# Editing a minibinder against a BFN domain

The target is a BFN domain-containing protein from unclassified Bdellovibrionales: MTTLGLQLTNKSEWIEMFPFGVAMGVNNVRPVMIFKDKAGKRVLPVWLSHMDAGLAVVQANSIYVRGTRSEGMPHEISFQILETLGIEIEKCLFKAVKGNHQYVDLHFKSKKEEKKLPKGLNKLEARADDAISFCMRSGCRFYATVDYIERSRVLEGEIVGMQVSRAEGANPHPYIN

The starting design is a 63-residue minibinder: MKEKLELEFYNENGEPVATLTIEIEEKEKKTRFQVTIYIKMKKKGGTKTIKVKYFFYLFPKKS

This is the structural model for those sequences.
Amino acid sequence: MTTLGLQLTNKSEWIEMFPFGVAMGVNNVRPVMIFKDKAGKRVLPVWLSHMDAGLAVVQANSIYVRGTRSEGMPHEISFQILETLGIEIEKCLFKAVKGNHQYVDLHFKSKKEEKKLPKGLNKLEARADDAISFCMRSGCRFYATVDYIERSRVLEGEIVGMQVSRAEGANPHPYIN
Amino acid sequence: MKEKLELEFYNENGEPVATLTIEIEEKEKKTRFQVTIYIKMKKKGGTKTIKVKYFFYLFPKKS
């Protein structure tokens, strides 16, 4: 009955992914966060802004020293707002690539079963480079399909900051318009 | 102990365009490592490989 292909190659299967680390380049090269599945066999690269990569590093270091951390930790205000509303992020699903950005669906749930979430908040689409460090603060789980993991290796547009063929360092000041 | 992670990336035509190589030697419980990305760029007259230096921050484990 069961063929290995049917169980092992279901491309729509959701695989739990765990943050492994983040590679931060110098200059204009985009950081990339690495997720691995539990067995360490599947690897998912997620391209971040420098800001979100830095926040992820700070957040990862604070995860293991929770409790008496100072109020200056990243995302604390946003997290406290969710706590006050009795809302938590249940899971973060990697689902889409649009242009040069990866997107996630954030699934929220109410901590109290009798309270319903505001309409439109049970699922929220966000850019991965906007959501990942906050998801790490919340402690939610991350998931990706096998298909998404395989497609994550296709790069288009501005890759690692090399979109500019002048990426050999001709700078001007790109902020002066 | 050494750990090596190697990821190959492709363009829309399925042609390889970059390789991310991360090598980690766990000595002295370091949490930051130097790593390299090699990027293949198509220029007139052929393919050019650019080496880009990265720092890899390994996230803490719970043990």

The binder's fourth strand pairs with the target's backbone along F20 to M24. Its first strand lies across target V43, P45 and W47 and hydrogen-bonds to the backbone of R153 and L155.

All structures and binding effects here are predicted from computer models, not measured. Each round edits the best design so far, called the template.

## Round 1: L7S/K62M

Problem: Binder L7 rests against target V43, P45 and R153, while K62 has no steady partner. Should we worry about L7S/K62M?

Solution: Yes, predicted binding is far worse, and the template stays. The variant cannot be placed reliably. Serine probably leaves a hydrophobic patch uncovered, though K62M may contribute.

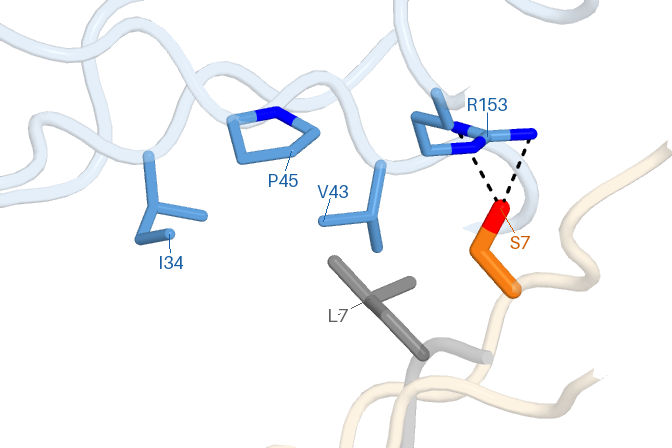
L7S, with the old side chain gray, the new one orange, and target I34, V43, P45 and R153 blue. Only one of the repeated predictions is pictured each time, with dashes for its possible hydrogen bonds; the discussion ignores those that don't recur across predictions.

## Round 2: L5Y/Y57Q

Problem: Binder L5 touches target I34 and V43, and binder Y57 covers target V22, M24 and V57. True or false: L5Y/Y57Q favors binding.

Solution: False; it is predicted to disfavor binding and is dropped. The binder shifts, with Y5 reaching target G40 through V43. Q57 keeps the backbone bond to target V22 but covers less hydrophobic surface. Either change could be responsible.

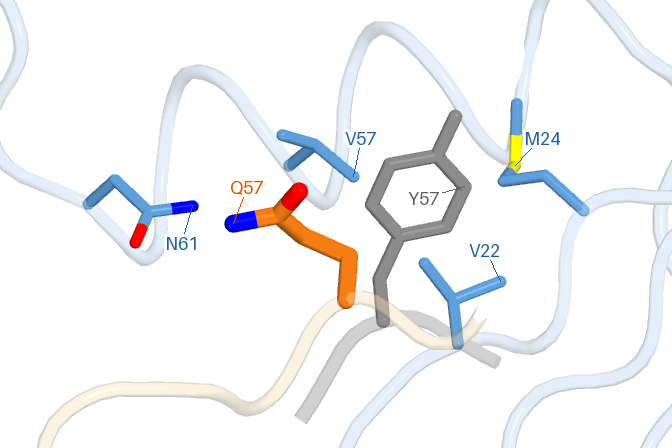
Y57Q beside target V22, M24, V57 and N61.

## Round 3: Y54W/Y57L

Problem: On strand 4 with Y57, binder Y54 lies over target A23, M24, G25 and V29 and hydrogen-bonds to R30's backbone. Does Y54W/Y57L help or hurt?

Solution: It hurts predicted binding, so the template stands. No trustworthy pose emerges, leaving it a guess that tryptophan fits poorly in tyrosine's place.

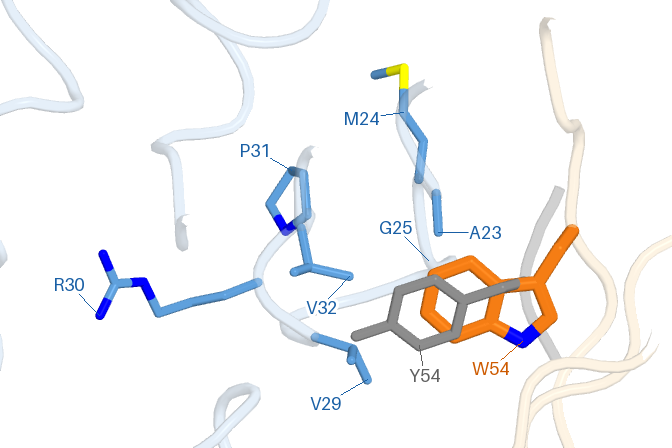
Y54W, laid onto the earlier design's pose, near target A23 to G25 and V29 to V32.

## Round 4: I37F/K40F

Problem: Binder I37 and K40, on strand 3, make no lasting target contact. Determine whether binding rises after I37F/K40F.

Solution: Yes, predicted binding rises, and this becomes the template. F37 reaches target W47, F40 grazes target V164, and binder Y57 trades target M24 for a hydrogen bond to N61. Added hydrophobic contact plausibly helps.

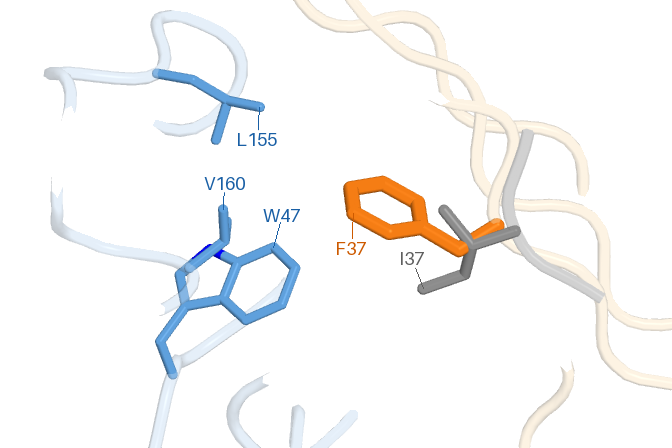
I37F with target W47, L155 and V160.

## Round 5: Y10F/K62H

Problem: Binder Y10 pairs with the backbone of target R153 and L155 and leans on R153; binder K62 is unengaged. Is Y10F/K62H likely to strengthen binding?

Solution: No, it is predicted to be about neutral and is not kept. F10 stops leaning on R153 but retains both backbone bonds, which suggests the hydroxyl matters little.

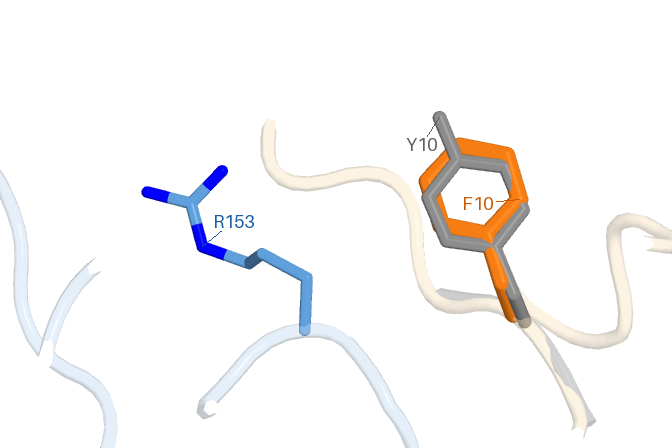
Y10F next to target R153.

## Round 6: F40M/L58Y/F59M

Problem: Binder F40 grazes target V164, and L58 touches target F20. Binder F59 sits in a pocket that includes target P19, V22, M33, A60 and M136. Should we fear that F40M/L58Y/F59M wrecks binding?

Solution: Yes, modelled binding worsens sharply, and the edits are discarded. M40 has no steady contact, Y58 still meets target F20, and M59 loses target V22. Flexible methionine may fill the pocket less well than a ring, though its effect is not isolated.

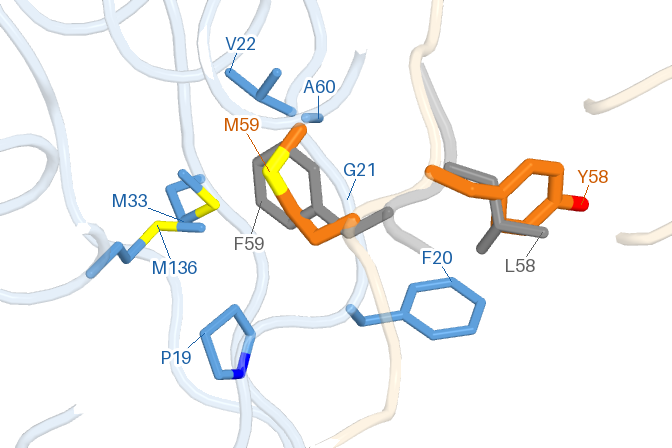
F59M and L58Y among target P19 to V22, M33, A60 and M136.

## Round 7: F9Y/E12D

Problem: Binder F9 nestles among target P45, W47, R153 and L155, while E12 sits near the like-charged target E156. True or false: F9Y/E12D favors binding.

Solution: False; predicted binding is far weaker, so the template holds. Y9 keeps the same neighbors, and D12 brushes target V154 to E156. These contacts do not explain so large a loss, but burying a hydroxyl could be costly.

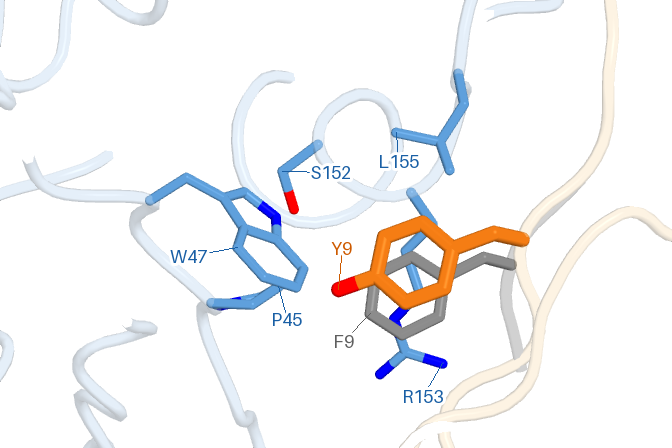
F9Y amid target P45, W47, S152, R153 and L155.

## Round 8: E25D/F55D/K62H

Problem: Binder F55 pairs with the backbone of target M24 and touches V26. Binder E25 and K62 lack steady partners. Does E25D/F55D/K62H help or hurt?

Solution: It helps predicted binding, and all three edits enter the template. D55 keeps the backbone bond, while D25 and H62 stay unengaged. Binder F56 gains target I34, and Y57 returns from target N61 to V22 and M24. Strand 4 may sit better, though no single edit earns the credit.

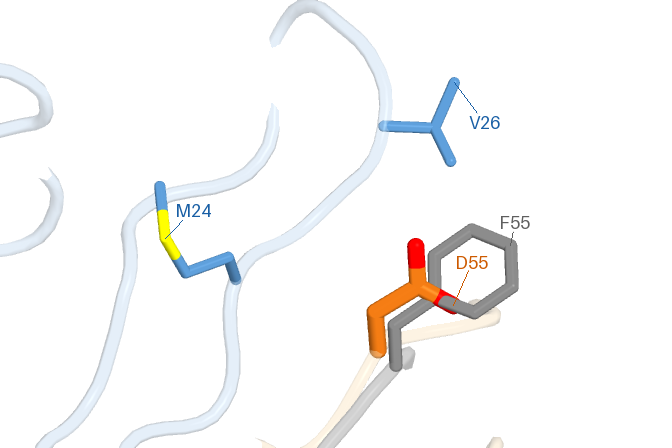
F55D beside target M24 and V26.

## Round 9: L7W/Y54H

Problem: Binder L7 contacts target V43, P45 and R153, and Y54's partners include target R30 and V32. Determine whether binding rises after L7W/Y54H.

Solution: No, computed binding falls steeply, and the template stays. W7 gains target I34 but loses P45 and R153. H54 loses target V32 and the R30 hydrogen bond. Tryptophan may be too bulky for its site, and histidine too short.

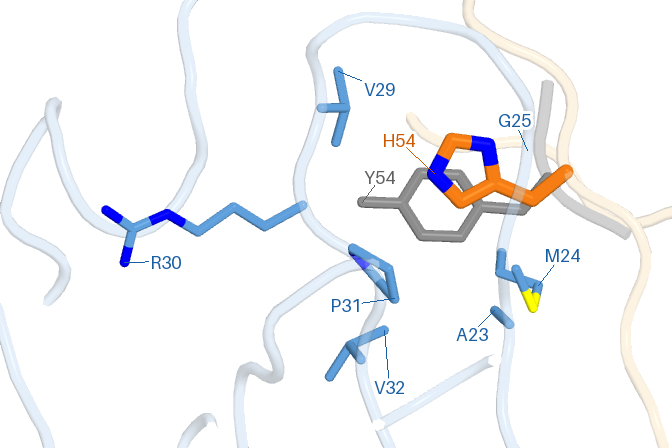
Y54H against target A23 to G25 and V29 to V32.

## Round 10: F9L/A18Y/Y54F

Problem: Binder F9 sits against target P45 and W47, A18 skims target L155, and Y54 bonds to target R30. Is F9L/A18Y/Y54F likely to strengthen binding?

Solution: No, it is predicted to weaken binding greatly and is rejected. The pose is too uncertain to read. Phenylalanine lacks the hydroxyl that presumably bonds to R30, but shrinking position 9 or enlarging 18 could also matter.

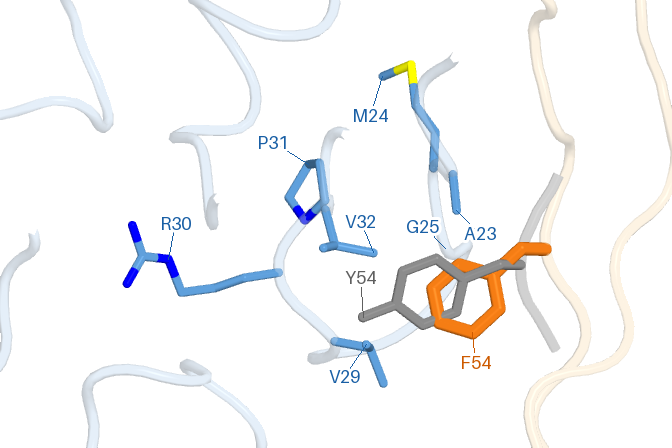
Y54F near target A23 to G25 and V29 to V32.

## Round 11: V35Q/L58I

Problem: Binder V35 has no steady target contact, and L58 lies against target F20. Is V35Q/L58I cause for worry?

Solution: Yes, expected binding is much worse, and neither edit survives. I58 only skims target F20 and G21, Q35 finds no partner, and binder F37 loses target W47. Isoleucine's branching may fit poorly, or glutamine may unsettle strand 3.

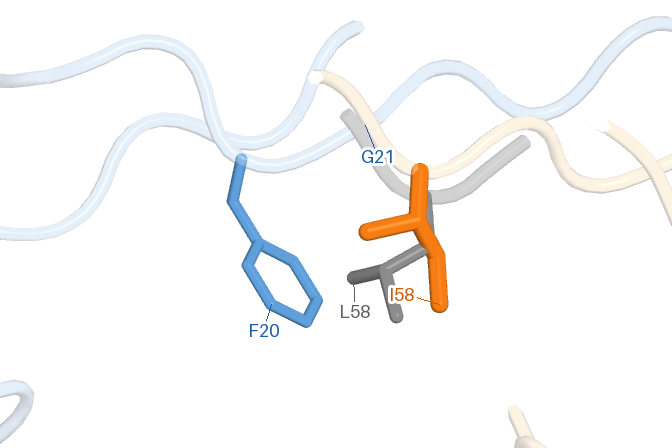
L58I with target F20 and G21.

## Round 12: Y10F/D55F/Y57F

Problem: Binder Y10, D55 and Y57 all pair with the target's backbone, and Y57 also covers target V22, M24 and V57. True or false: Y10F/D55F/Y57F favors binding.

Solution: False; predicted binding declines, and the template is unchanged. All three phenylalanines preserve the earlier contacts, which therefore offer no explanation.

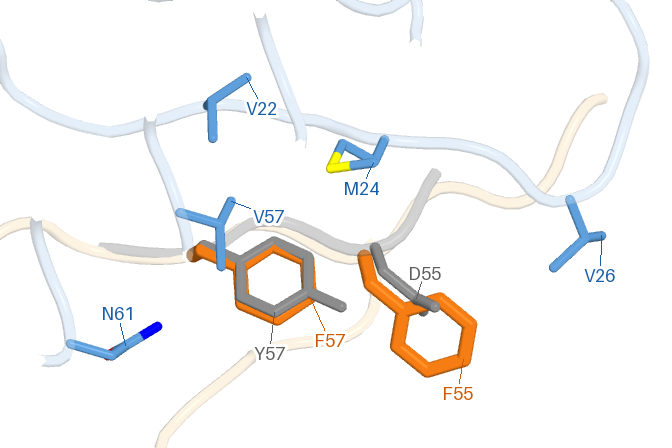
Y57F and D55F alongside target V22, M24, V26, V57 and N61.

## Round 13: M41W/Y57H

Problem: Binder M41 has no steady partner in this template, while Y57 spans target V22, M24 and V57. Does M41W/Y57H help or hurt?

Solution: It hurts predicted binding badly and is set aside. W41 just reaches target H173. H57 keeps its backbone bond to target V22 but no longer packs there, and binder F56 loses target I34. The smaller ring may loosen strand 4.

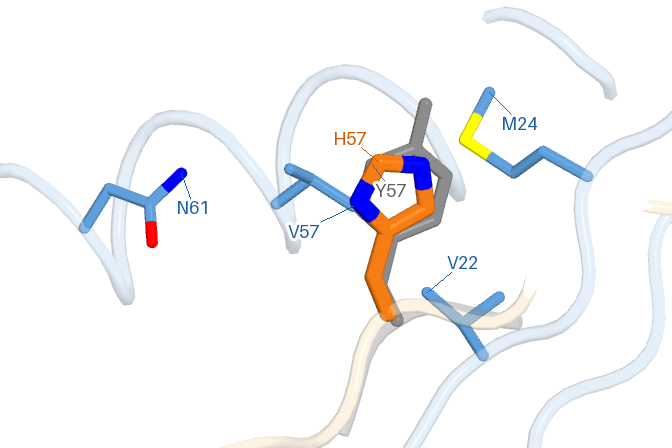
Y57H near target V22, M24, V57 and N61.

## Round 14: L5I/F37L

Problem: Binder L5 now touches target F20, and F37 meets target W47 and V160. Determine whether binding rises after L5I/F37L.

Solution: Yes, it rises in the model, giving a new template. I5 contacts target F20, K36 and V43, and binder I22 regains target I34. L37 merely brushes target V160. Better packing around strand 1 may outweigh the lost W47 contact.

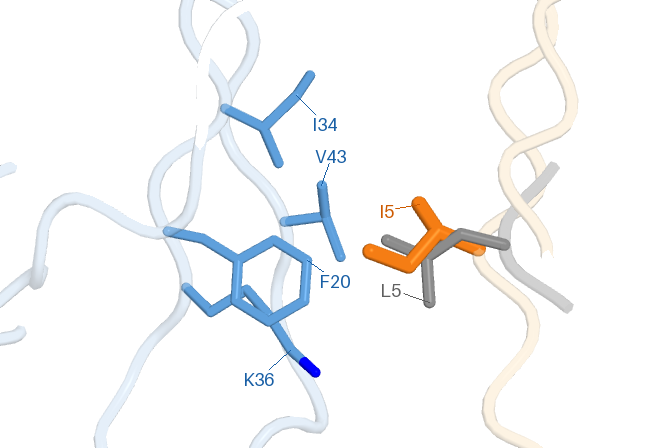
L5I among target F20, I34, K36 and V43.

## Round 15: E12K/L58A

Problem: Binder E12 lies against the similarly negative target E156, and L58 rests on target F20. Is E12K/L58A likely to strengthen binding?

Solution: No, predicted binding weakens, so the template remains. K12 only grazes target V154, and A58 hardly reaches target F20 and G21. No salt bridge appears, and lost packing probably outweighs any relief from repulsion.

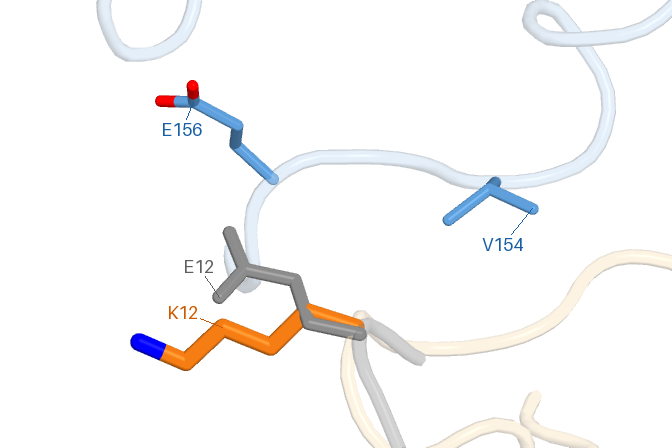
E12K beside target V154 and E156.

## Round 16: L7F/I24V

Problem: Binder L7 fits against target V43, P45 and R153, and I24 touches target F20. Should we worry that L7F/I24V spoils binding?

Solution: Yes, binding is predicted to worsen greatly, and the edits are dropped. V24 still touches target F20, but F7 trades target R153 for I34, and binder Y57 loses its packing against target V22. Together with the serine and tryptophan variants, this suggests position 7 suits leucine's size and shape.

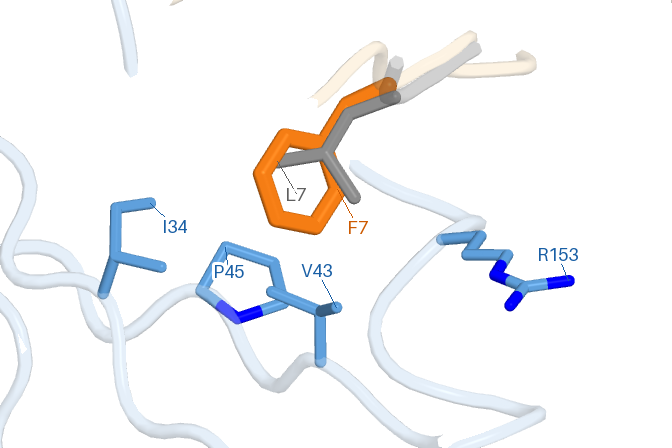
L7F with target I34, V43, P45 and R153.

## What this target wants

The best design comes from round 14 and carries L5I/E25D/I37L/K40F/F55D/K62H: MKEKIELEFYNENGEPVATLTIEIDEKEKKTRFQVTLYIFMKKKGGTKTIKVKYDFYLFPKHS

Its predicted binding is far better than the starting design's, and its interface is modelled with confidence.

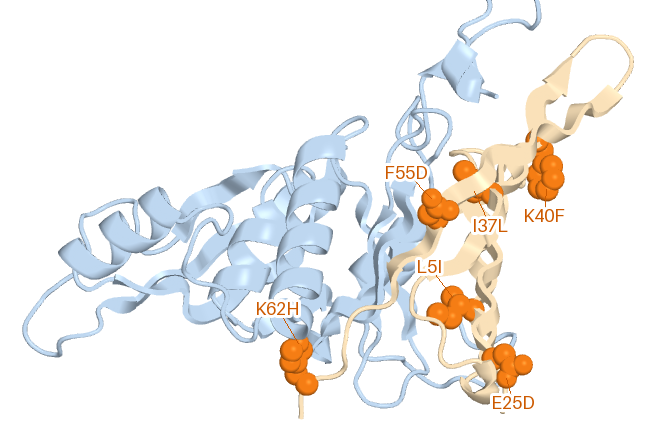
The final complex, with the target pale blue, the binder pale orange, and side chains that differ from the start as orange spheres.

The predictions favor backbone pairing in two places: binder positions 55, 57 and 59 with target M24, V22 and F20, and binder position 10 with target R153 and L155. Position 55 can be polar and still pair.

Around that frame, they favor closely fitted hydrophobic side chains: isoleucine at binder position 5 and leucine at 7 over target V43, phenylalanine at 9 against target P45 and W47, leucine at 58 on target F20, and phenylalanine at 59 in the pocket by target M33. Tyrosine is preferred at 54, where it bonds to target R30, and at 57. Position 37 does not need a ring.

The predictions discourage polar or bulky residues at 7, replacing either strand 4 tyrosine, and changing binder F9, L58 or F59. Every edit comes with companions, so each single-position preference remains an inference.